# Side-chain changes in a minibinder designed against Atlauavirus glutaredoxin

The target was a glutaredoxin from Atlauavirus, or possibly one domain of it. Its binding site was mainly helical, mixing nonpolar side chains with polar and charged ones. The binder was a 70-residue minibinder with two helices joined by a loop.

Target sequence: MYTLYSKLNCSHCKAIENVFDLKNIPYTKKTLGLDFTKVEFMEQFGRTTFPRVVSNEGVVLGGASETVKILKEQGIL

Starting binder: DEEIEKKERKVKENKRLIREMKENPRSAFSFDDDDGSSGAAAIAATREFIRILNEIIDEVEAEIKAAKSR

Folding the sequences together gives this model.
């Protein structure tokens, strides 16, 4: 199970969300301004891009490309 | 049926999103959408994401085709 940190009007965020749906990967989506603040995002991830994907164990997989690459290597995707 | 239709809609949406990301590869970035200074790295990351997305889309389309053939 993963946590997807996303924002509105984010093509990369929606594309990876759809991938998780298509592959039946369980996840929770958190949305900037609804579930967390700009300050909270920067404190957790630093000054970086959307999306961010984190495992339940707290391992940050990275952004969209890093996440899909890792999960394909693990056979999850 | 409903599960196949959901998958088809998400595949179609991801194909549209790929076109948007090709046209504006920086669309998913930080709070300052005009960071500018990271343009080349952002474009490279987006291209890699698109490459992997296309692979996943091909796999899902094959799964849909197989499901329809049963």
């Amino acid at each position: 199970m993963y946590t997807l940190y996303s924002k509105l009007n984010c093509s990369h965020c929606k594309a990876i969300e759809n991938v998780f749906d298509l592959k039946n990967i369980p996840y929770t989506k958190k949305t900037l301004g609804l579930d967390f603040t700009k300050v909270e995002f920067m404190e957790q991830f630093g000054r970086t891009t959307f999306p961010r994907v984190v495992s339940n164990e707290g391992v940050v997989l990275g952004g969209a490309s890093e996440t899909v690459k890792i999960l394909k290597e693990q056979g999850i995707l | 049926d409903e599960e196949i239709e959901k998958k088809e809609r998400k595949v179609k949406e991801n194909k549209r999103l790929i076109r948007e990301m090709k046209e504006n590869p920086r669309s998913a970035f930080s709070f300052d959408d005009d960071d500018g200074s990271s343009g080349a790295a952002a474009i490279a990351a987006t291209r890699e994401f698109i490459r992997i997305l296309n692979e996943i889309i091909d796999e899902v389309e094959a799964e849909i085709k197989a499901a329809k053939s049963r």

All structures and binding effects were computed rather than measured, and may be mistaken. Each trial changed the best design so far and was compared with it. Changed positions always belong to the binder.

## Trial 1: P25L and A44R

P25 in helix 1 grazed target H12, while A44 in helix 2 had no lasting target contact. In our computational screen, P25L with A44R was predicted to strengthen binding, and both were kept. Neither new side chain engaged the target, but the binder shifted: its L53 reached target A15, and its F29 and F31 lost their packing. Removing a proline from a helix may have favored this arrangement.

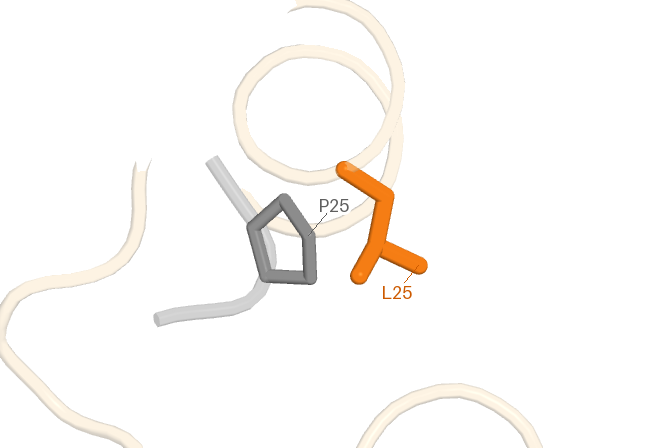
P25L, with the old binder overlaid on the new pose and no target residue near enough to draw; close-ups show old side chains gray, new ones orange and target residues blue. In every panel, a dashed line is a polar contact in that particular model; some don't hold up in repeat predictions, and the text doesn't count them.

## Trial 2: E20I, F31A, D35E and I56V

E20 hydrogen-bonded to target S11, and I56 lay against target V19. F31 and D35 only brushed target K7 and T49, respectively. The variant seemed, by prediction, to bind more strongly, and became the best design so far. V56 touched both target V19 and K23, I20 lost the hydrogen bond, A31 made no contact, and E35 remained marginal. The smaller valine may have fitted better, although no change was isolated.

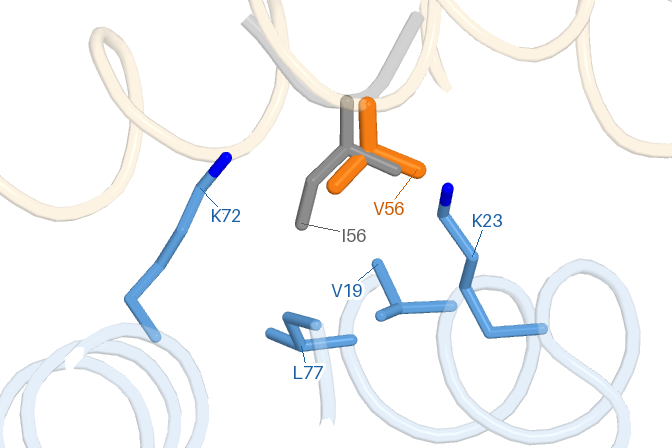
I56V with target V19, K23, K72 and L77.

## Trial 3: N14D and I52K

N14 in helix 1 nestled against target A15 and N18, hydrogen-bonding to the former's backbone and to the latter. I52 in helix 2 contacted target V68, K69 and K72. Benchmarked against the best design so far, the variant ranked far lower for predicted binding and was dropped. It could not be placed reliably on the target. Aspartate lacks asparagine's hydrogen-bond donor, and lysine would bring positive charge near the target's lysines; either could have hurt.

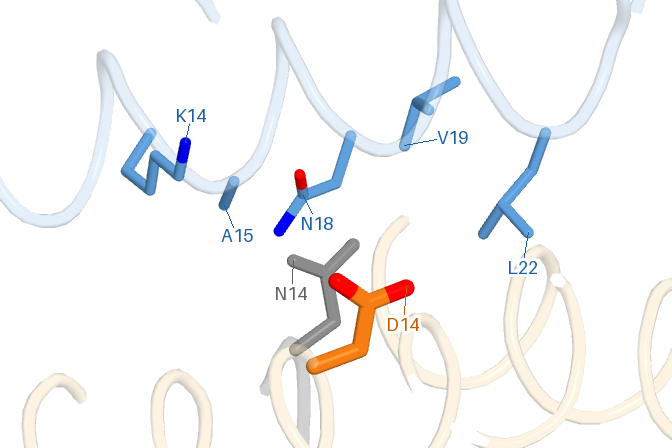
N14D, overlaid on the earlier design's pose, with target A15, N18 and V19.

## Trial 4: K10L, N14S, E48D and I52P

K10 in helix 1 lay along target N18, D21 and L22, forming a salt bridge with D21. E48 skimmed target S65 and K69, while N14 and I52 retained the contacts described above. The screen predicted much weaker binding, and the changes were discarded. L10 kept the packing without the salt bridge, S14 lost target A15, and D48 stayed peripheral. P52 still met target V68 and K72, but proline probably strained helix 2.

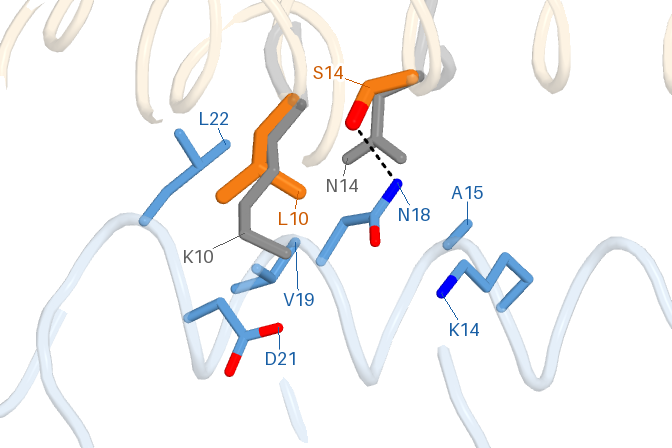
K10L and N14S with target A15, N18, D21 and L22.

## Trial 5: I20E, E35D, T46L and V56I

T46 in helix 2 hydrogen-bonded to target H12. The other changes restored starting residues at I20 and E35, both at the interface's edge, and at V56, beside target V19 and K23. This variant appeared to bind less strongly in the model and was set aside. E20 regained its hydrogen bond to target S11, D35 made no contact, and I56 kept valine's partners. L46 could not hydrogen-bond to target H12, a plausible cost, though the reversions may have contributed.

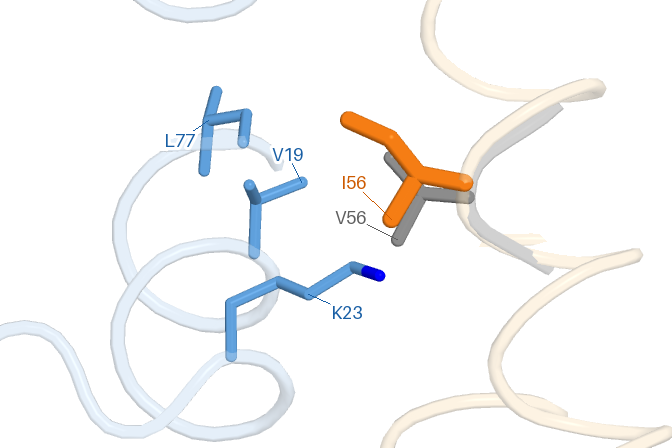
V56I with target V19, K23 and L77.

## Trial 6: K10H, L17T, A45S and F49V

F49 in helix 2 spanned target H12, A15, I16, A64, S65 and V68, and A45 made a backbone hydrogen bond to target S65. L17 covered target S11, K14 and A15, and K10 paired with target D21. The variant ranked far lower for predicted binding and was not retained. V49 reached only target A64 and S65, probably leaving the ring's space underfilled. H10 lost the salt bridge and S45 the backbone bond, while T17 lost target S11 but hydrogen-bonded to target N18.

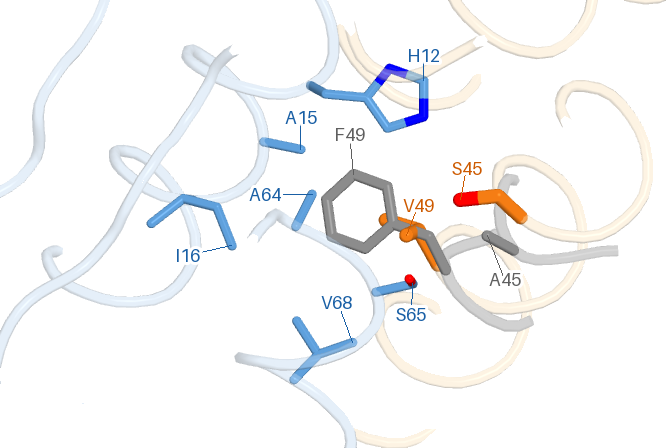
F49V and A45S with target H12, A15, I16, A64, S65 and V68.

## Trial 7: E13G and V60A

E13 in helix 1 rested against target K14 and hydrogen-bonded to target N18; V60 in helix 2 touched target L22. Our screen predicted that E13G with V60A greatly weakened binding, so neither was kept. Both shortened residues nearly lost contact, and binder N14 disengaged from target A15. Glycine may also have loosened the helix.

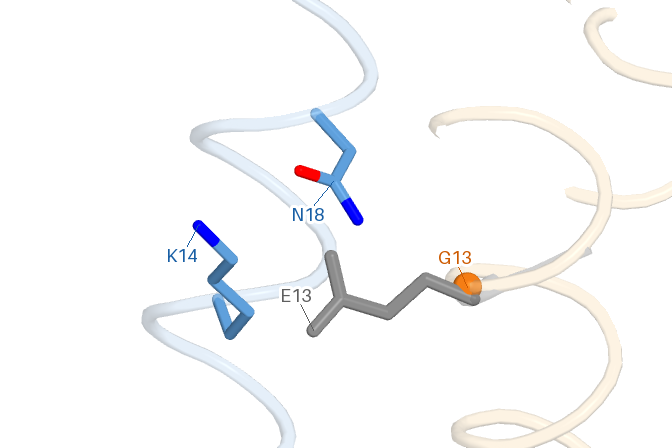
E13G with target K14 and N18.

## Trial 8: K10L, M21T, D32R and E55D

M21 in helix 1 lay against target S11 and H12, and D32 grazed target N9. K10 and E55 formed salt bridges with target D21 and K72, respectively. The modelled variant seemed to bind less strongly and was dropped. D55 preserved its salt bridge, but L10 could not form one, T21 scarcely reached target H12, and R32 made no contact. Lost charge at position 10 and lost reach at position 21 were likely causes.

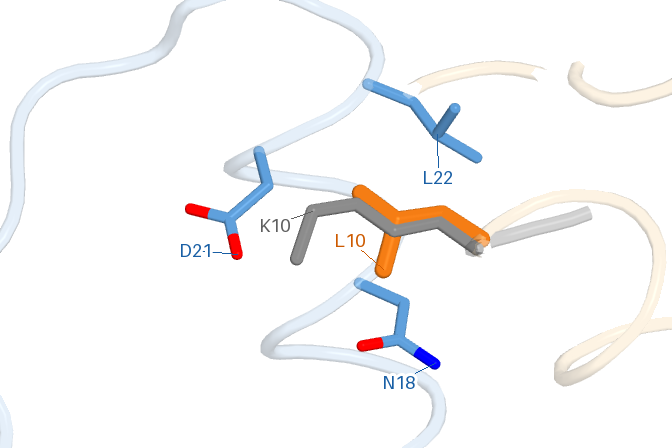
K10L with target N18, D21 and L22.

## Trial 9: N14F, D33S, L53I and E55D

N14 hydrogen-bonded to target A15 and N18, L53 touched target A15, and E55 paired with target K72. D33 in the loop brushed target K7. Against the best design so far, the variant ranked lower for predicted binding and was discarded. F14 spread across target A15, N18, V19 and L22, but the added packing apparently did not replace the hydrogen bonds. I53 lost target A15, S33 made no contact, and D55 kept the salt bridge.

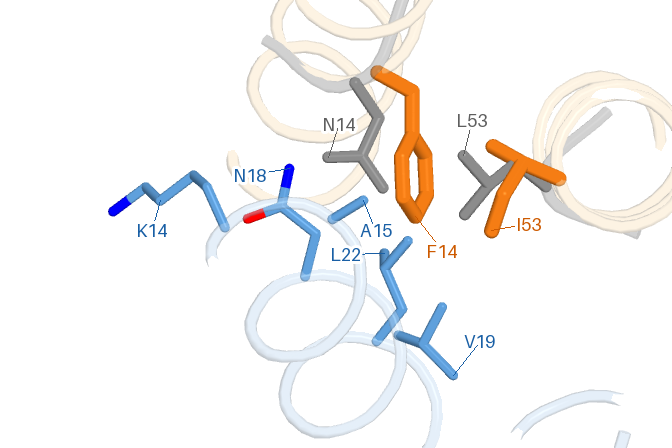
N14F and L53I with target A15, N18, V19 and L22.

## Trial 10: I20N and M21T

In helix 1, I20 skimmed target S11, and M21 contacted target S11 and H12. The screen predicted a large loss of binding, and the pair was not kept. N20 made no contact, T21 only grazed target H12, and binder A45 and T46 lost their hydrogen bonds to the target. Methionine's long side chain may have helped seat both helices around target H12.

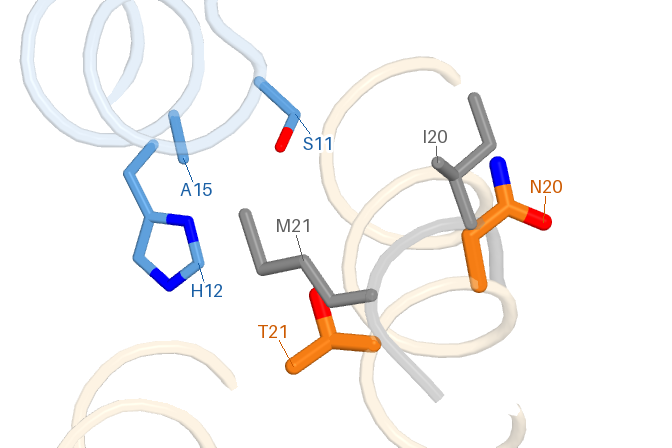
M21T and I20N with target S11, H12 and A15.

## Trial 11: D33G and D58V

D33 had only a glancing contact with target K7, and D58 in helix 2 had no steady partner on the target. The variant seemed to bind about as strongly in the model, and the best design so far stood. Neither new residue engaged the target, which probably explained the tolerance, although binder T46 gained packing against target H12.

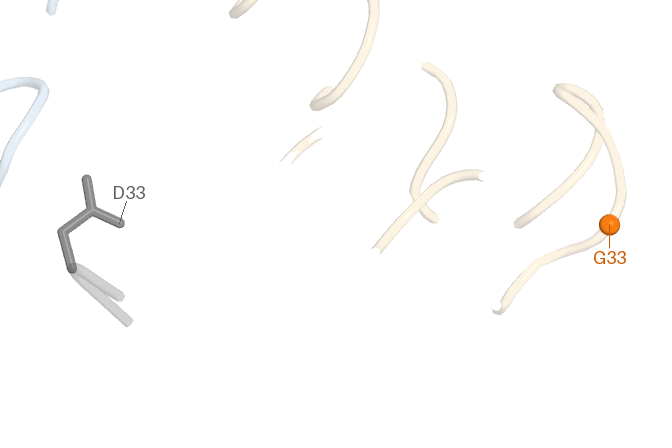
D33G, with the old binder overlaid on the new pose and no target residue near enough to draw.

## Trial 12: D33L, E35G, F49M and E59D

Loop residues D33 and E35 were marginal to the interface. F49 filled the patch between target H12 and V68, and E59 in helix 2 formed salt bridges with target K23 and K72. The variant ranked far lower for predicted binding and was set aside. M49 kept only target H12, A15 and A64, D59 lost its salt bridges, and L33 and G35 made no contact. Methionine probably lacked the ring's breadth, and aspartate the reach of glutamate.

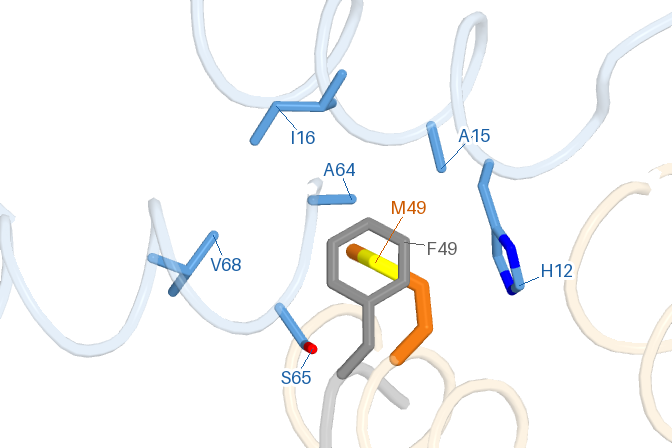
F49M with target H12, A15, I16, A64, S65 and V68.

## Trial 13: E2P, D33G, D34A and T46E

E2, at the start of helix 1, had no lasting target contact. D33 and D34 brushed target K7, and T46 hydrogen-bonded to target H12. In our screen these changes were predicted to strengthen binding, and all were carried forward. E46 both hydrogen-bonded to target H12 and lay against it, while P2, G33 and A34 stayed clear of the target. A carboxylate may suit this histidine, but the other changes could have helped. The gain came despite binder F49 losing target I16, and binder I52 losing target K69.

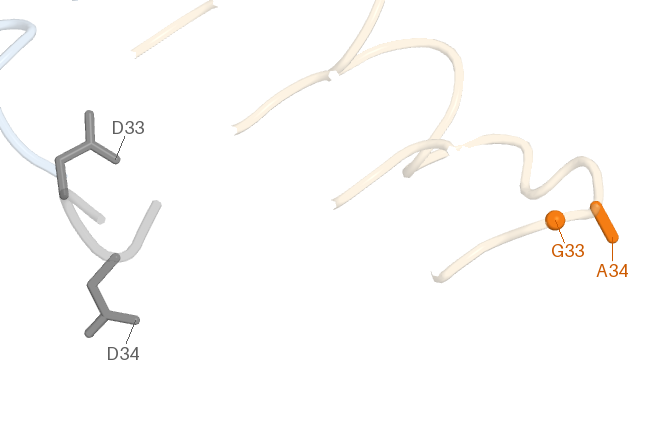
D33G and D34A, with the old binder overlaid on the new pose and no target residue near enough to draw.

## Trial 14: K10R, M21Q, F49I and E59L

K10 paired with target D21, and E59 with target K23 and K72. M21 and F49 both leaned on target H12. The variant seemed, by prediction, to bind far less strongly and was dropped. No dependable binding arrangement emerged. Arginine conserved the charge, so the lost ring, lost acid or more polar glutamine were likelier causes.

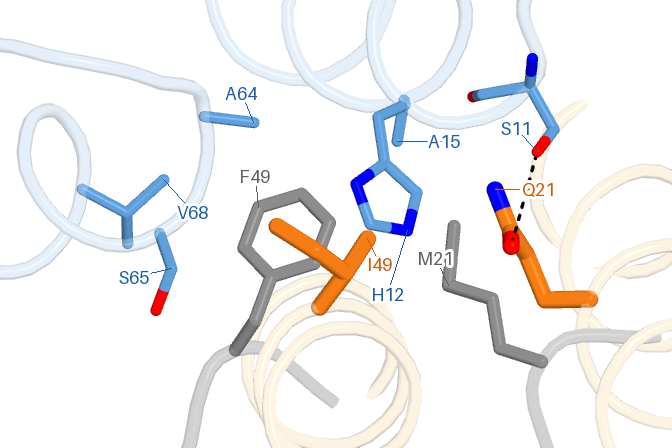
F49I and M21Q with target S11, H12, A15, A64 and V68.

## Trial 15: I52E and V60Y

In helix 2, I52 rested on target V68, and V60 on target L22. Compared with the best design so far, the variant ranked far lower for predicted binding and was discarded. E52 gained a salt bridge and backbone hydrogen bond with target K72 but left target V68. Y60 touched target L22 and K23 and hydrogen-bonded to the L22 backbone. These additions apparently did not offset the lost nonpolar contact and other losses, including binder A45's bond to target S65.

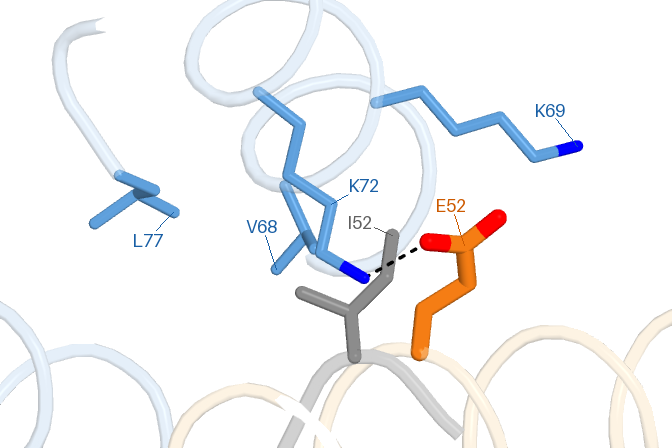
I52E with target V68, K69, K72 and L77.

## Trial 16: N14F, M21T, E46M and E48I

N14 hydrogen-bonded to target A15 and N18, M21 and E46 engaged target H12, and E48 had no steady contact. Our screen predicted far weaker binding, and the changes were not kept. The variant found no reliable position on the target, perhaps because hydrogen-bonding groups at positions 14 and 46 were removed along with methionine's reach at position 21.

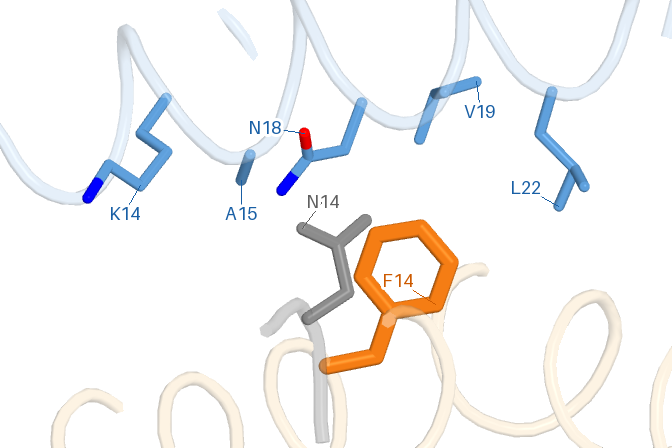
N14F, overlaid with target K14, A15, N18, V19 and L22.

## Trial 17: K7F, E13Q, L53F and E55M

K7 in helix 1 touched target L22, E13 met target K14 and N18, L53 contacted target A15, and E55 paired with target K72. The modelled variant appeared to bind much less strongly and was dropped. F7 kept target L22, and F53 added target V19. However, Q13 lost target K14, M55 lost the salt bridge, and binder N14 left target A15. Removing acids beside the target's lysines, or crowding by F53, may have been responsible.

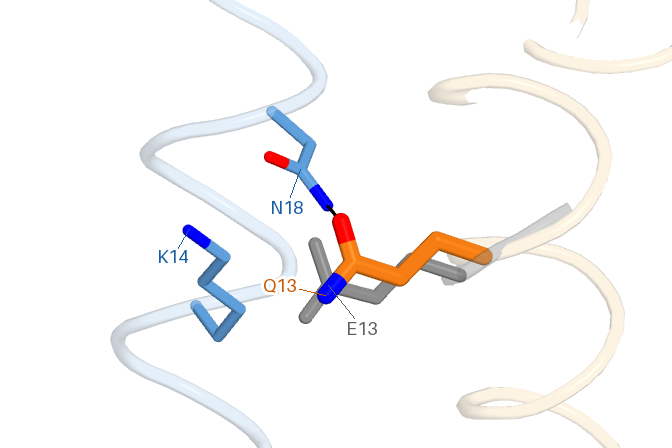
E13Q with target K14 and N18.

## The final design and what the target favors

The best design overall came from trial 13 and carried E2P, E20I, P25L, F31A, D33G, D34A, D35E, A44R, T46E and I56V. Its predicted binding was far better than that of the starting design, with a confidently modelled interface.

Final binder: DPEIEKKERKVKENKRLIRIMKENLRSAFSADGAEGSSGAAAIRAEREFIRILNEVIDEVEAEIKAAKSR

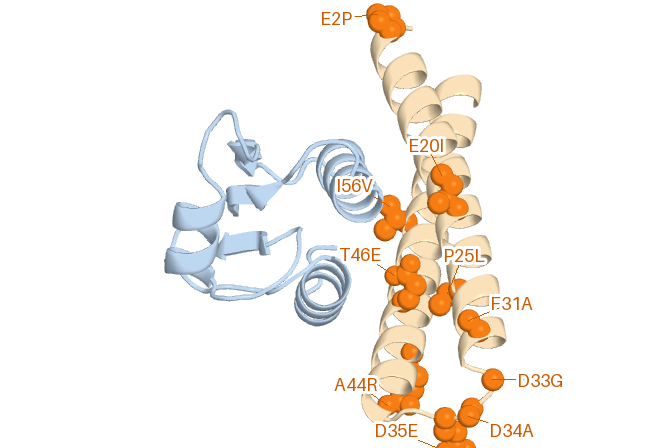
The final complex, with the target pale blue, the binder pale orange and side chains that differ from the start as orange spheres.

Because changes were always combined, individual preferences remained inferences. The predictions favored a nonpolar core: a broad aromatic ring at binder position 49 between target H12 and V68, a long methionine at 21 beside target S11 and H12, and aliphatic side chains at 17, 52, 53, 56 and 60 against target A15, V19, L22 and V68.

Around this core, they favored matched polar partners: binder N14 for target A15 and N18, binder E46 for target H12, binder K10 for target D21, and glutamates at binder positions 13, 55 and 59 for target K14, K72 and K23. The binder's loop appeared more tolerant. The predictions argued against shrinking core residues, placing charge or proline at position 52, and trading hydrogen bonds or salt bridges for nonpolar bulk.